Biochemist: What surface does the binder cover on this ASCH domain-containing protein from Actinomycetes? Here are the sequences.

Target: MTFDSQKPPQSAVRVMHLRRPYLDLVASGAKTVEVRVTYPNRRDLAPGQLIRFQAEGAHVLTRVTRVSRYASFEEMLDHEDVAAISGVPESREELLTAIRSIYDETKESLGVITLEVHVVTSES

Starting nanobody: QVQLVETGGGLVQAGGSLRLSCAASGNLSNIRFMGWFRQAPGKQRELVAAITSSGLTNYADSVKGRFTISRDNTKGSVYLQMNSLKPEDTAVYYCAAYKLTSGGLLYSYWGRGTQVTVSS

In silico complex, binder last:
């Protein structure tokens, strides 16, 4: 049977958790790049992926436009815009400190992945 | 603990102006930025403007050129000057302070909000 693509299947939606202060920045459009460590289940992330970021009482649907990988947070910050990650124009050093307060050295050693995302709205 | 109180909301005709004020009190150490969010009925809360402790600013595209955020470092007050108001600016406006704790966790503190209604 030839699969007919007249009504293609909806893209799978991957759920990722964010603490509410960061989710609000994504939903507002201020934060467009999410930083994670590269757990094995994240190695298949690719542009076009739908991601629903969730916190208690809130969610935002996004589409990945770029996936990038780095060996460390320092290498990542050589290539990424600090304001896009943090949602505000803070310094590289401030952002690095904040990220390393979330992920210790063991987690950082897994590798770093960045997801550039844009908010999906019903009218876009 | 941070307490935030907004003032300055109200009803205004399209094309008009309003100035929102946010007074902060409590433990104001280590605030990374303060800002204004807004939420209209049936919509997600969105960032309108933010200002860092060093005075750097960020604006939503929908308000650039019309809104100006400012800070009085002496009083710890934050202001939003809203010019050329449009009906789509109608929302509850919330002042927020984002604070980074010693454990590296980001917390947000919120005021109760002030209603802004822009009539055509």

Structural biologist: A patch of helices and loops, including the target's R19, P21, Y22 and L25, the V88 to E90 loop, and E94. Numbering runs sequentially along each chain, without an antibody scheme. All structures and binding outcomes here are computational estimates, and none has been measured.

Biochemist: Take the starting nanobody as the reference, the design to beat. Its S108, in CDR3, rests against the target's P21. What does S108T do?

Structural biologist: The design scores below the reference. It has no reliable pose, so I cannot describe the threonine's contacts. The added methyl group may be awkward so close to the proline ring.

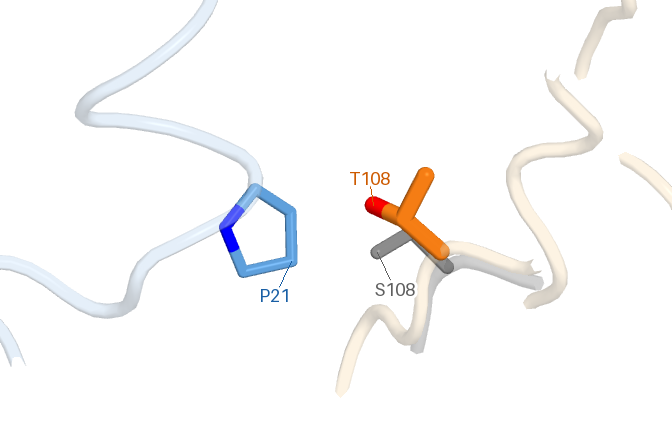
The binder's S108T beside target P21, with the old side chain in gray, the new one in orange and target residues in blue. In every panel, a dashed line is a polar contact in that particular model; a bond that most other predictions lack is treated as absent in the text.

Biochemist: And S108W, at that same contact with P21?

Structural biologist: That is also expected to hurt, and the binder's placement is again uncertain. Both replacements are larger than serine, which suggests limited room here.

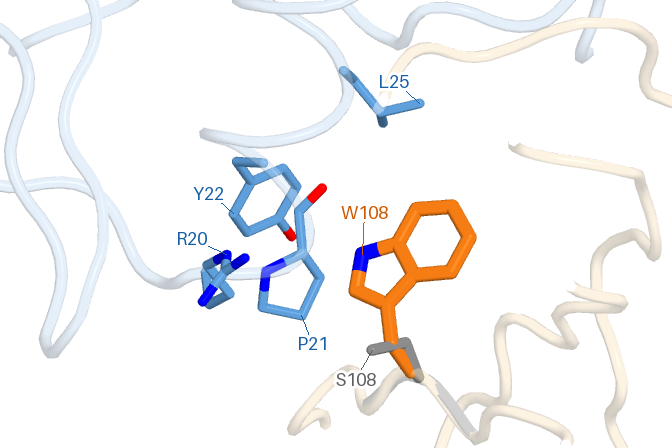
S108W laid onto the earlier design's pose, with target R20, P21, Y22 and L25.

Biochemist: In CDR1, the binder's R32 forms salt bridges with the target's E90 and E94 and lies against E94. How does R32N fare?

Structural biologist: It is predicted to bind worse, and no dependable arrangement emerges. Asparagine is shorter and neutral, so it probably cannot stand in for arginine between those acidic side chains.

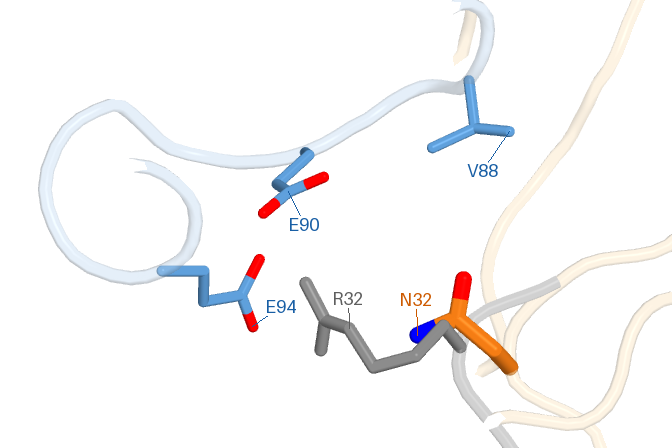
R32N with target V88, E90 and E94.

Biochemist: Next door, the binder's F33 sits against the target's V88. What about F33D?

Structural biologist: The predicted effect is negative, with the pose left unresolved. A carboxylate is likely a poor partner for valine, since burying it would strip away water without supplying a countercharge.

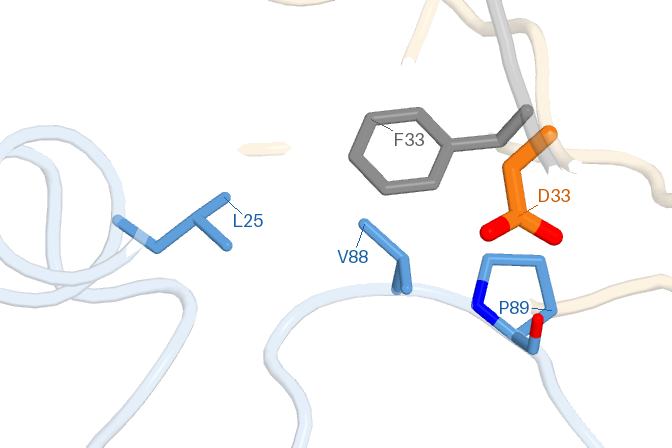
F33D with target L25, V88 and P89.

Biochemist: F33Y puts a different aromatic ring at the V88 contact. What happens?

Structural biologist: This too scores below the reference and cannot be placed with confidence. Tyrosine adds only a hydroxyl, so together with the aspartate result I infer that this spot dislikes polar groups.

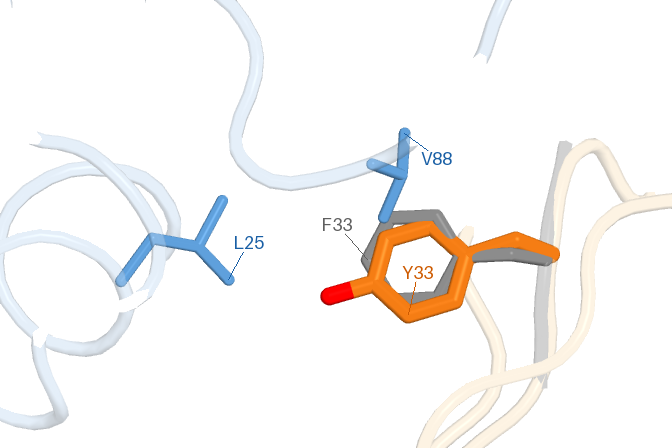
F33Y laid onto the earlier design's pose, with target L25 and V88.

Biochemist: Now F33M with Y98P. Besides F33's contact with V88, that involves CDR3's Y98, which hydrogen-bonds to the backbone of target P21 and leans on P21 and L25.

Structural biologist: The pair is expected to hurt, and there is no trustworthy pose. Proline lacks tyrosine's hydroxyl and restricts the backbone, while methionine lacks phenylalanine's flat ring. Either could be responsible.

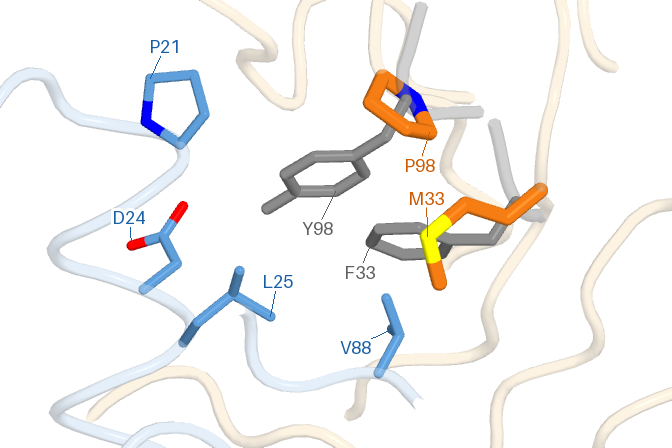
F33M and Y98P laid onto the earlier design's pose, with target P21, D24, L25 and V88.

Biochemist: What about L56R with L106I? The binder's L56, in CDR2, touches target P89. Its L106, in CDR3, contacts P21 and Y22 and makes a backbone hydrogen bond to R19.

Structural biologist: This design is predicted to bind better and becomes the reference, carrying both replacements. R56 keeps P89 and also reaches S91. I106 keeps P21 and Y22, and trades the hydrogen bond for close contact with R19. Broader coverage may explain the gain, though this design alone cannot apportion it.

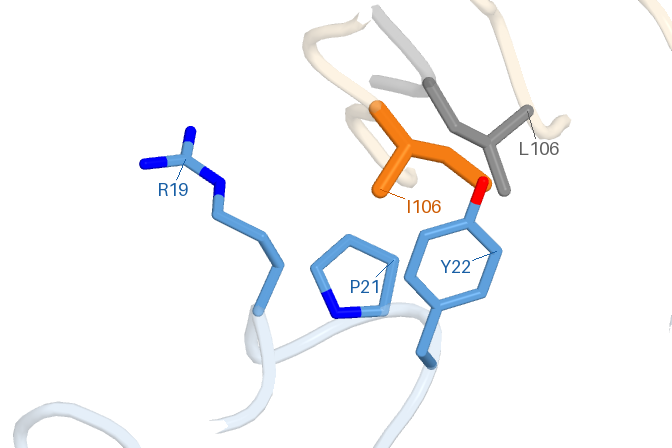
L106I with target R19, P21 and Y22.

Biochemist: Then S54L with Y107F. The binder's S54, in CDR2, only grazes target E94, and Y107, in CDR3, brushes R19 and P21.

Structural biologist: Together they score below the reference. L54 finds no consistent partner, and F107 retains just a faint contact with P21. Each loses a hydroxyl near a charged target residue, which might matter, but such marginal contacts explain little.

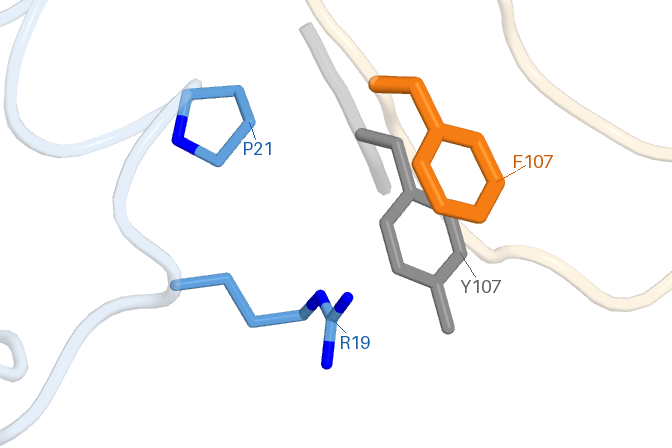
Y107F with target R19 and P21.

Biochemist: The binder's L100, in CDR3, lies against target A98. What does L100R bring?

Structural biologist: The predicted effect is about neutral, so the reference keeps leucine. Yet R100 holds on to A98, hydrogen-bonds to Y22 and forms a salt bridge with E90, while the binder's R56 gains a hydrogen bond to the P89 backbone. Perhaps the cost of desolvating and ordering arginine cancels those gains.

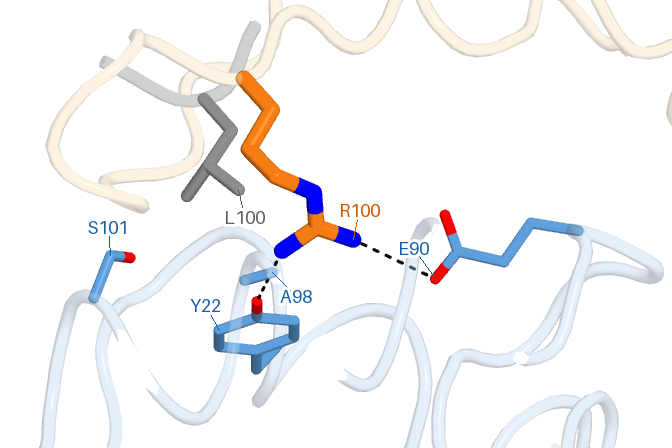
L100R with target Y22, E90, A98 and S101.

Biochemist: Also in CDR3, L105 rests on the target's R19. How does L105I compare?

Structural biologist: It scores above the reference and takes its place. I105 touches the same R19, so the contacts leave the gain unexplained. Isoleucine branches nearer the backbone and might steady the loop.

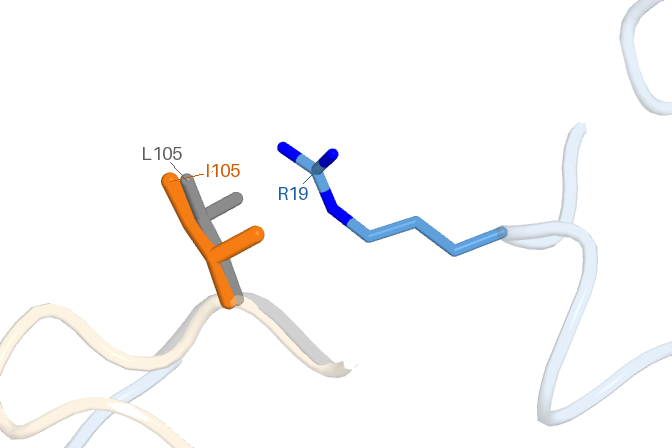
L105I with target R19.

Biochemist: In this reference, the binder's R32 has its salt bridge with E90. What about R32F?

Structural biologist: It is predicted to bind far worse, and the complex has no convincing arrangement. Phenylalanine offers bulk without charge. As with asparagine, losing the partner for E90 is the likely problem.

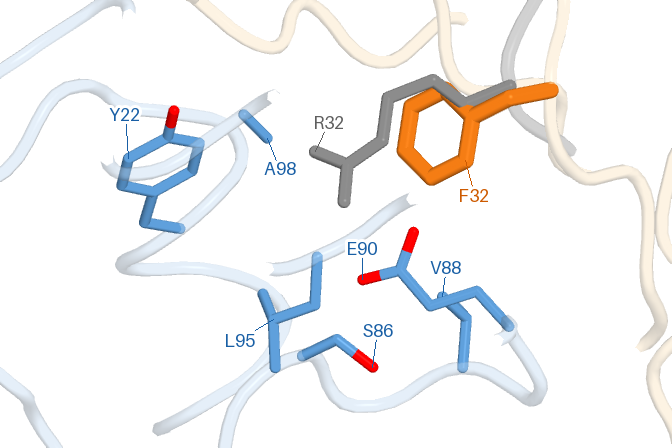
R32F with target Y22, S86, V88, E90, L95 and A98.

Biochemist: And R32V with T52I? That changes the same salt-bridging residue, plus CDR2's T52, which contacts target V88 and P89.

Structural biologist: The predicted effect is strongly negative. The binder adopts a different pose, with V32 against V88 and I52 just skimming A30 and G87. This fits a need for arginine at 32, although T52I could contribute too.

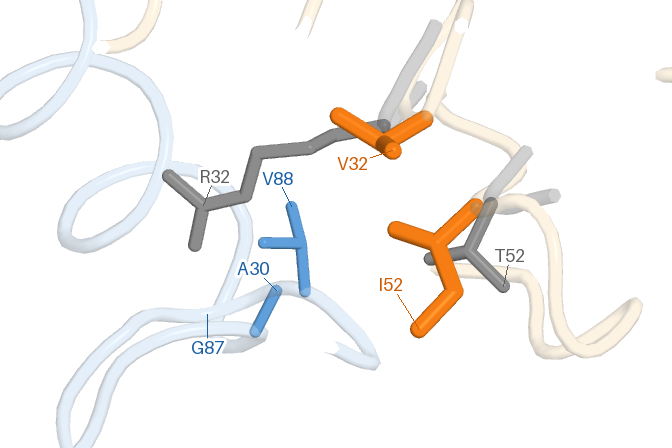
R32V and T52I, with the old binder laid onto the new pose, beside target A30, G87 and V88.

Biochemist: The binder's I106 contacts R19, P21 and Y22. What if I106L restores the original residue?

Structural biologist: That is expected to hurt, so isoleucine stays. Leucine keeps P21 and Y22 and recovers the backbone hydrogen bond to R19, but loses the side-on contact with it. Isoleucine's shape seems worth more than that bond. This isolates a benefit at 106 in the present background, while L56R's own contribution remains unknown.

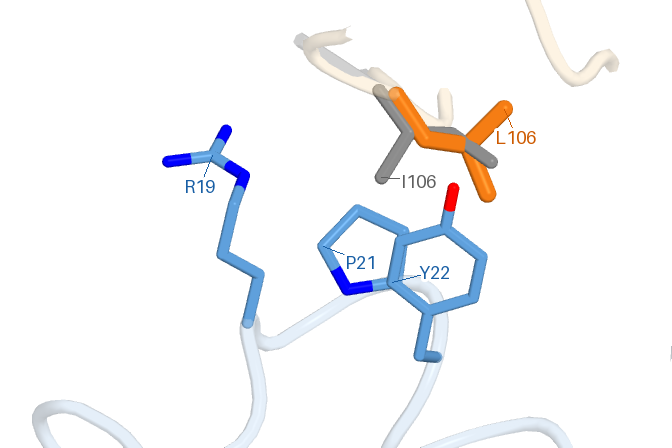
I106L with target R19, P21 and Y22.

Biochemist: What of G103S with G104Y in CDR3? Both glycines lightly touch target S101, and G104 also grazes I102.

Structural biologist: The design scores far below the reference. Y104 lies against S101, but S103 has no lasting contact, and the binder's L100 loses target A98. The loop may need glycine's flexibility or small size, though I cannot say at which position.

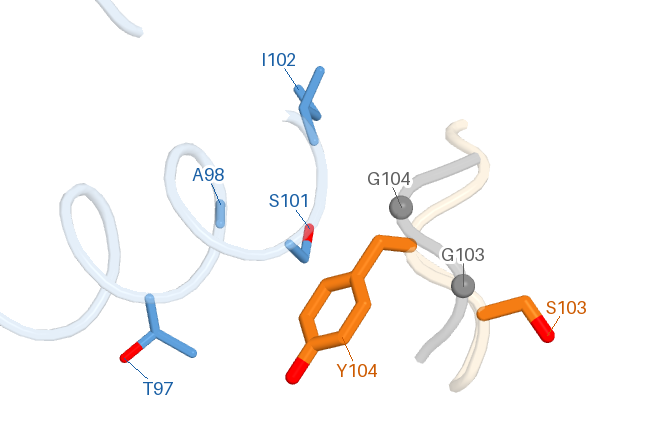
G103S and G104Y with target T97, A98, S101 and I102.

Biochemist: In CDR2, the binder's N58 sits against target P89. What does N58G do?

Structural biologist: It is expected to help greatly and becomes the reference. G58 itself hardly reaches P89, but other binder residues gain: R32 lies closely along E90, A50 meets V88, and S54 hydrogen-bonds to E94, although T52 loses V88. Removing the side chain probably lets the binder settle more snugly around this target loop.

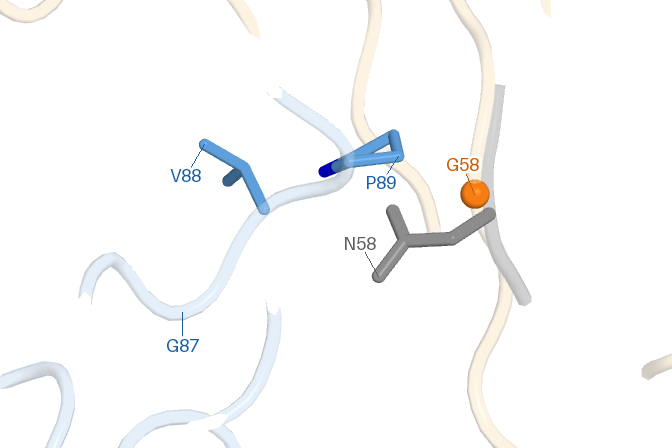
N58G with target G87, V88 and P89.

Biochemist: Which design is best overall?

Structural biologist: That one, carrying L56R, N58G, L105I and L106I. It is predicted to bind far better than the starting nanobody, and its interface is modelled with confidence.

Final nanobody: QVQLVETGGGLVQAGGSLRLSCAASGNLSNIRFMGWFRQAPGKQRELVAAITSSGRTGYADSVKGRFTISRDNTKGSVYLQMNSLKPEDTAVYYCAAYKLTSGGIIYSYWGRGTQVTVSS

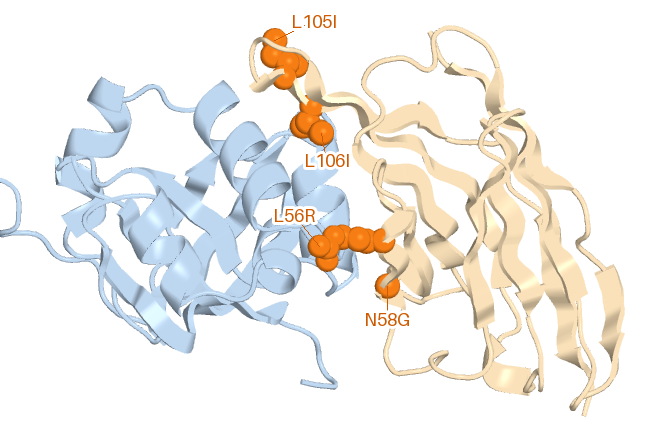
The whole final complex, with the target in pale blue, the binder in pale orange and side chains that differ from the start as orange spheres.

Biochemist: So what does this target want from a binder?

Structural biologist: The predictions favor arginine at binder position 32, which in the final model pairs with target E90 and hydrogen-bonds to Y22. They favor phenylalanine at 33, against L25 and V88. Around the target's V88 to E94 stretch, the preferred design has small residues at 50 and 58, with T52 and R56 along P89 and E90, and S54's hydroxyl serving E94.

In CDR3, the predictions favor isoleucines at 105 and 106 against R19, with 106 also covering P21 and Y22, and a small serine at 108 beside P21. Y98 holds P21 and L25, L100 meets A98, and framework L47 touches A30, though Y98 changes only in a pair and L47 is untested.

They argue against neutral residues at 32, polar groups at 33, extra bulk at 108, and replacing the glycines at 103 and 104 together. Added polar bonds alone bring no assured gain; the predictions seem to favor a close fit around the existing salt bridge.